Engineer: The surface this nanobody covers on small ribosomal subunit protein uS8 combines loops and strands, with exposed hydrophobic side chains among charged ones.

Target: MSLSDPLGDMIARIKNGYMARKIDVEIPYSGVKEALALVLKRYKYVGEVATNESKRKFTIKLLYNQSKPAITEISRISKPGLRQYAGIRDLGKFQSGLGFLILSTPKGIKTHIEAKKEKVGGELICRIW

Starting binder: QVQLVESGGGLVQAGGSLRLSCAASGFTFRIPGMAWYRQAPGKEREWVAAIILGPDITRYADSVKGRFTISRDNAKNTVYLQMNSLKPEDTAVYYCNVKVKIGPNKYKDYWGQGTQVTVSA

Predicted structure:
Amino acid sequence: MSLSDPLGDMIARIKNGYMARKIDVEIPYSGVKEALALVLKRYKYVGEVATNESKRKFTIKLLYNQSKPAITEISRISKPGLRQYAGIRDLGKFQSGLGFLILSTPKGIKTHIEAKKEKVGGELICRIW
Amino acid sequence: QVQLVESGGGLVQAGGSLRLSCAASGFTFRIPGMAWYRQAPGKEREWVAAIILGPDITRYADSVKGRFTISRDNAKNTVYLQMNSLKPEDTAVYYCNVKVKIGPNKYKDYWGQGTQVTVSA
């Protein structure tokens, strides 16, 4: 039986890993989870993302700067029981100067800044900073 | 009582430099980070730079990357914006901002009064 919120589970594993000061976390593989992880890596919220073909899992290295987690806050927005979306017009209203909203868009997983530049809307996955 | 106080603005010739400061006081909790915005006459306020206090992760708007540097001192409630290679289009009132979480996906913004930066040709 699959989790009802696989992206929420991934977010929780990362958040719990930082709270426990782990070196890395393991995540059950899926394409959308890997895409989210690569966005987090691109913005230095996490480190290396490594997938082992034989295990159907991937590992995310956690980053610490001056002994502090690279993620200060990560919060799930859209949930299976209550989906939340942002259109192109809504993207200009977000003032997330400390961090990002992350969306699932037709062009892939994007920050709200990237989505606005690429003129796509999507489902609001999380807020991170 | 919460206060954000910007300082360091002024008049400078194109190509020059200025260093802005933002001091935060009156917060009863640890400030998660600070950001700089600016607003030119007749334009919308725009984000310039941010720093997440703790890991000291910095981010910049494309228009200022390579020219502006946000930093902090070890007192932890003061941040700086070093502005190099200033251009006339950088002329604006610069505002300091603190954003704090007050609930699930709910945030409150605190703003300073602003400091004027004028870059002459």

What holds them together?

Analyst: All structures and outcomes here are predictions of the interface, untested by experiment. Numbering runs sequentially along each chain, not by an antibody scheme. Binder A50 and I52 rest against target L98, binder P32 meets target W129, and binder K101 forms a salt bridge with target E73.

Engineer: The first candidate makes the binder edits R30N in CDR1 and I51P in CDR2. What happens?

Analyst: R30 has no steady contact, and I51 grazes target L98. The candidate is a poorer predicted binder than the start, with no reliable placement. Proline may disturb the strand leading into CDR2.

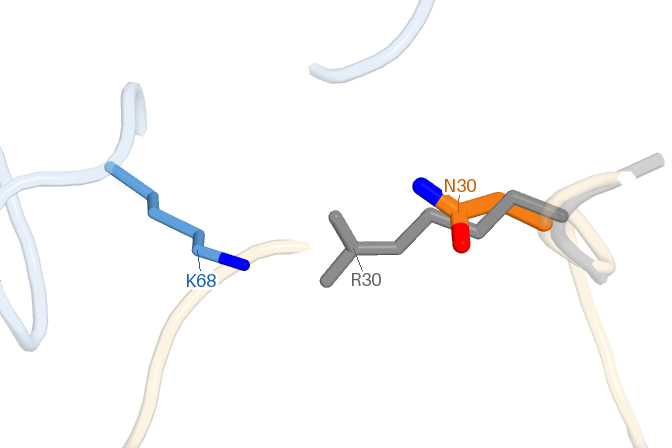
R30N near target K68, overlaid on the earlier pose, with the old side chain gray, the new orange and target residues blue. Here and below, any dashes link polar atoms that lie close in one sampled model; the text goes by what most predictions agree on, which may be fewer bonds.

Engineer: What about G54S and R59Q in CDR2?

Analyst: G54 brushes target Q66 and K68, while R59 hydrogen-bonds to and leans on target Y45. This is also a poorer predicted binder. Its position is uncertain, but glutamine may lack arginine's reach.

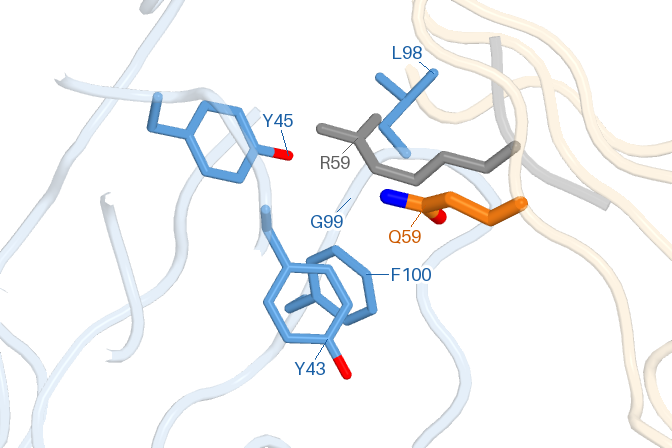
R59Q beside target Y43, Y45 and F100.

Engineer: And I52N with P55G, in the same loop?

Analyst: I52 sits against target L98, and P55 skims target N65, K68 and P69. The pair gives a poorer predicted binder that cannot be placed confidently. Asparagine probably suits the hydrophobic patch badly, and glycine may loosen the loop.

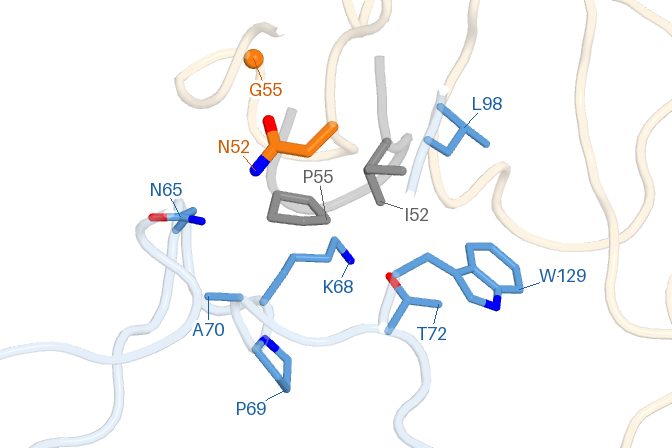
I52N and P55G near target N65, K68, P69 and L98.

Engineer: How does I57L in CDR2 fare with Y107F in CDR3?

Analyst: I57 contacts target A70, and Y107 target R127. This candidate is a far better predicted binder and becomes the running best. The nanobody shifts, setting L57 against target K44 and F107 against target E73 and W129. Binder R30 gains a hydrogen bond to the backbone of target P69, though binder R59 stops leaning on target Y45. The new side chains may fit this arrangement more snugly, but neither earns separate credit.

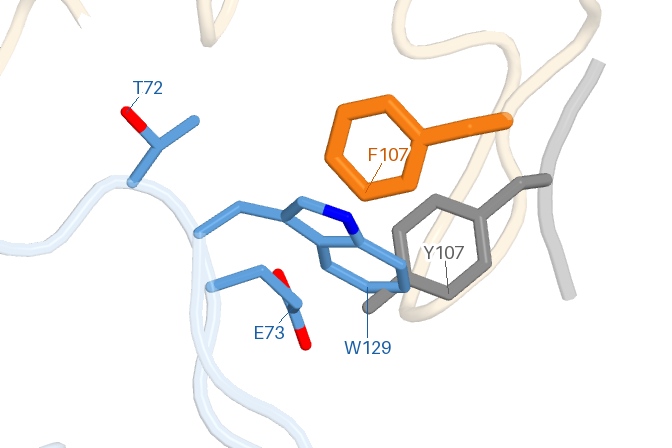
Y107F by target T72, E73 and W129, with the old binder overlaid on the new pose.

Engineer: From there, what do R30Y and G33E do in CDR1?

Analyst: R30 hydrogen-bonds to target P69 and T72, and G33 just reaches target L98. The result is a poorer predicted binder. Y30 lies against target K68 instead, while E33 meets target L98 and bonds to the backbone of target G99. Binder A35 and I52 lose their hold on that leucine, which may outweigh the gains.

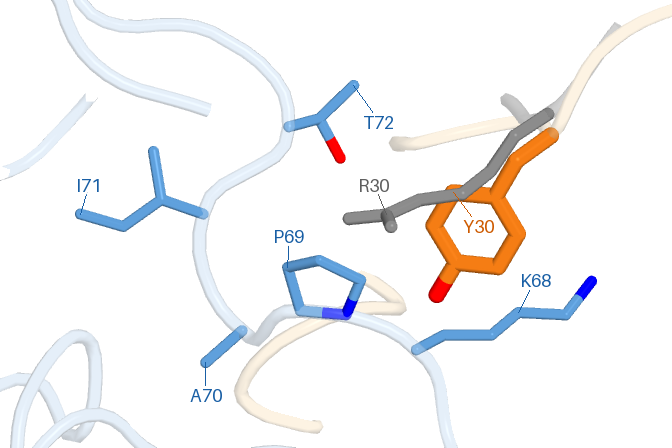
R30Y near target K68, P69 and T72.

Engineer: Suppose the edits are I52L and P55L?

Analyst: I52 now covers target L98 and F100, and P55 rests on target K44 and Y45. Replacing both makes a much poorer predicted binder, without a dependable pose. Leucine keeps the hydrophobic character, so shape probably matters here.

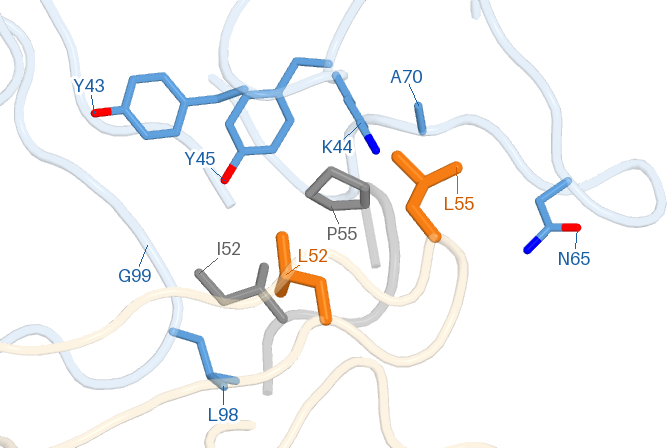
P55L and I52L among target K44, Y45 and L98.

Engineer: What of R59L with K99D in CDR3?

Analyst: R59 lies on target F100, and K99 on target L98 and W129. It is a poorer predicted binder. L59 keeps its contact, and salt bridges join binder D99 to target R127 and binder D62 to target K117. However, CDR1 loses contacts with target P69 and T72, which the new charge pairs apparently fail to repay.

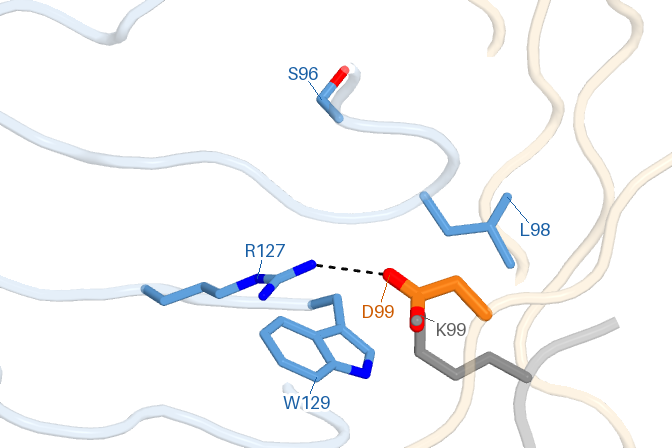
K99D near target L98, R127 and W129.

Engineer: And M34I in CDR1 with D56N in CDR2?

Analyst: M34 only grazes target L98, and D56 has no steady partner. This one is a better predicted binder, so both edits carry forward. I34 still grazes that leucine, N56 brushes target N65, and binder R30 loses its bond to target P69. These contacts do not explain the gain.

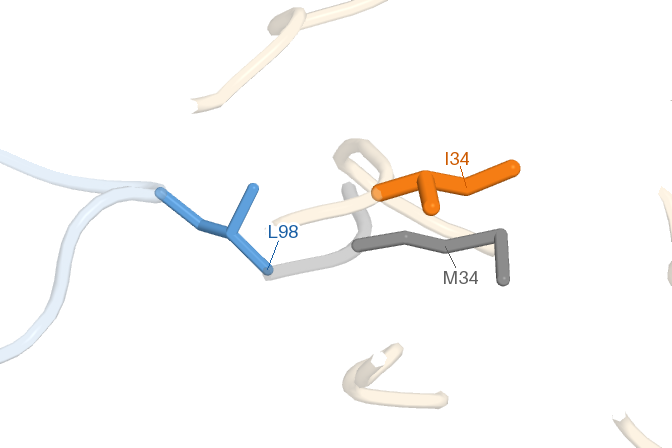
M34I beside target L98.

Engineer: What follows from P32I in CDR1 and V100A in CDR3?

Analyst: P32 touches target T72 and W129, while V100 makes no lasting contact. A far better predicted binder results, and it becomes the running best. I32 keeps both partners, A100 has none, and binder R30 hydrogen-bonds to target T72 and the backbone of target P69. Removing proline may let CDR1 settle, though V100A could contribute indirectly.

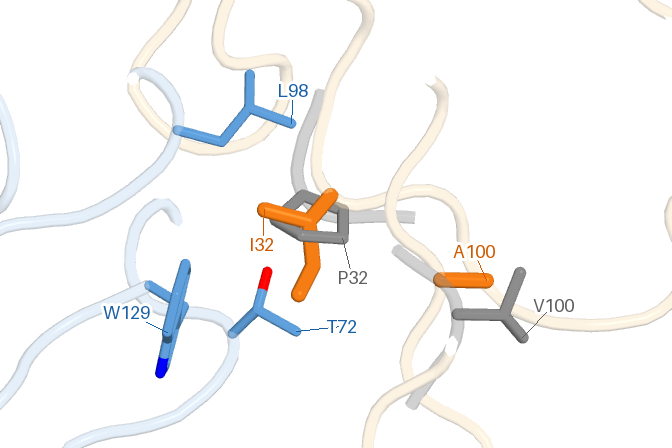
P32I and V100A with target T72, L98 and W129.

Engineer: How about A50L in CDR2 with K99W?

Analyst: A50 skims target G97 and L98, and K99 lies along target W129. The candidate is a far poorer predicted binder, and no trustworthy pose emerges. Both edits add bulk, so crowding is plausible.

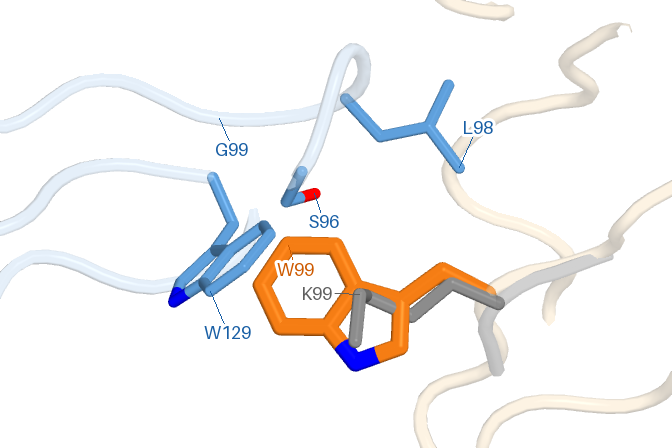
K99W near target L98 and W129, overlaid on the earlier pose.

Engineer: And P55V with F107Y?

Analyst: P55 contacts target K44 and Y45, and F107 target E73 and W129. Together the edits make a much poorer predicted binder. The nanobody shifts, V55 moves to target K68, and Y107 adds a hydrogen bond to target E73. Binder R30 loses its bonds to target P69 and T72, a likely part of the cost.

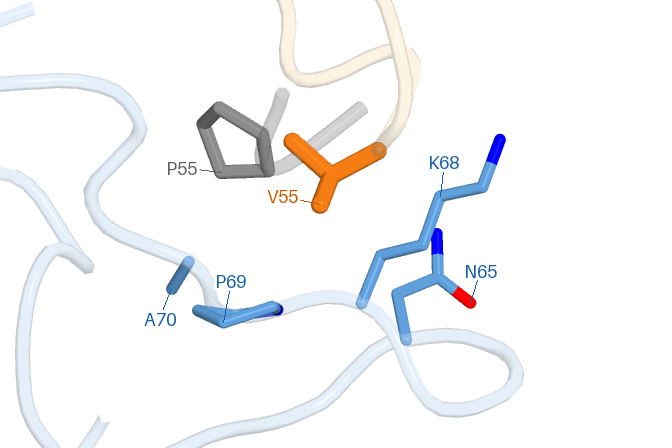
P55V near target K68 and P69, with the old binder overlaid on the new pose.

Engineer: What do the isomer swaps I32L and L57I bring?

Analyst: I32 presses on target T72 and W129, and L57 on target K44 and F100. They bring a far poorer predicted binder with no clear placement. Size is unchanged, which suggests that branching matters at one or both sites.

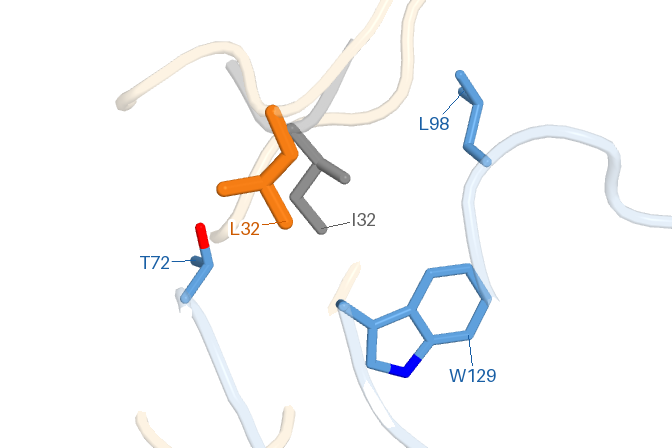
I32L by target T72 and W129, overlaid on the earlier pose.

Engineer: What if F107Y comes with N105G, also in CDR3?

Analyst: N105 hydrogen-bonds to target S75 and, through its backbone, to target E73. F107 lies against target E73 and W129. This is a poorer predicted binder. G105 keeps only the backbone bond, and Y107 hydrogen-bonds to both its partners but packs only against the tryptophan. The lost serine bond or the cost of burying a hydroxyl could be responsible.

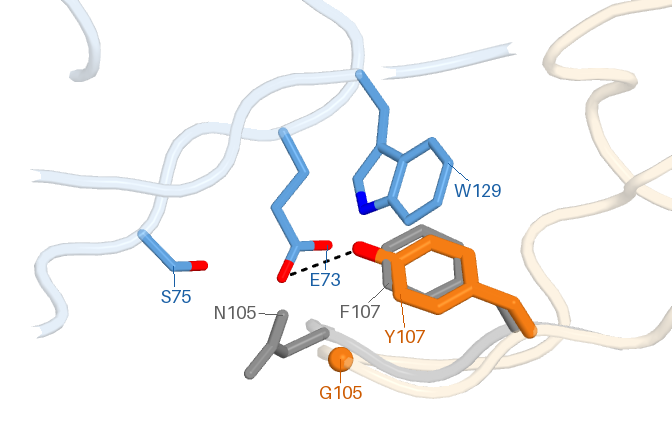
F107Y and N105G beside target E73, S75 and W129.

Engineer: And G33A with P55F?

Analyst: G33 lightly touches target L98, while P55 sits on target K44 and Y45. The outcome is a much poorer predicted binder whose pose is unresolved. Either larger side chain may lack room.

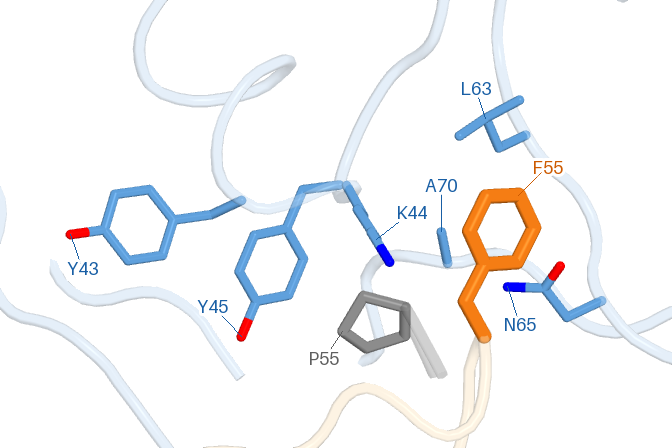
P55F near target Y43, K44 and Y45, overlaid on the earlier pose.

Engineer: How do G33L and N56H fare?

Analyst: Both old residues make only faint contact, G33 with target L98 and N56 with target K44 and N65. They yield a far poorer predicted binder. L33 meets target L98 and W129, and H56 target N65. As with G33E, binder A35 and I52 lose their packing against target L98, so a side chain at position 33 may displace them.

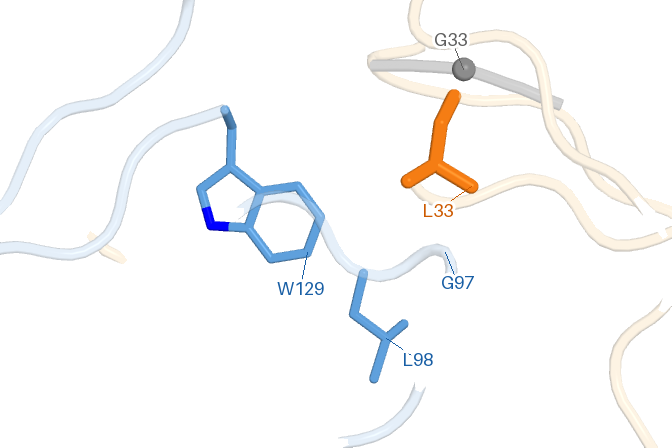
G33L beside target G97, L98 and W129.

Engineer: Which design is best overall?

Analyst: The one carrying P32I, M34I, D56N, I57L, V100A and Y107F. It is a far better predicted binder than the start, with a confidently modelled interface.

Final binder: QVQLVESGGGLVQAGGSLRLSCAASGFTFRIIGIAWYRQAPGKEREWVAAIILGPNLTRYADSVKGRFTISRDNAKNTVYLQMNSLKPEDTAVYYCNVKAKIGPNKFKDYWGQGTQVTVSA

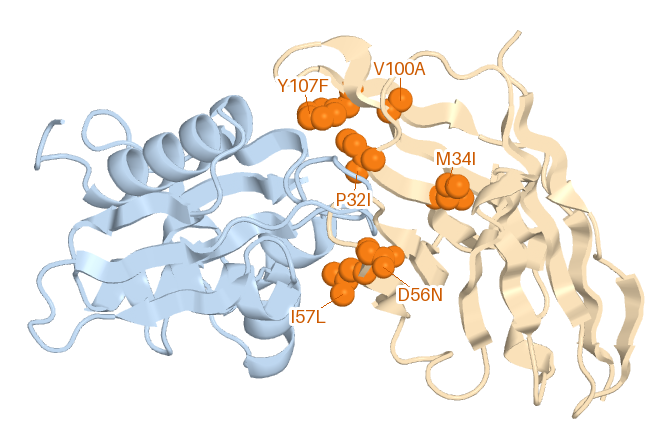
The final complex, with the target pale blue, the binder pale orange and side chains that differ from the start as orange spheres.

Engineer: So what does this target want from a binder?

Analyst: The predictions favor closely fitted hydrophobic side chains: binder I32 and F107 on target W129, binder A35 and I52 on target L98, and binder P55 and L57 across target K44, Y45 and F100. Polar contacts surround them, joining binder R30 to target P69 and T72, binder K101 to target E73, and binder N105 to target E73 and S75.

They also favor keeping binder G33 and A50 small and P55 rigid. They disfavor altering the final branching at positions 32, 52 and 57, restoring tyrosine at 107, or trading established packing for new polar bonds. Because every candidate pairs two edits, each single-position preference remains an inference.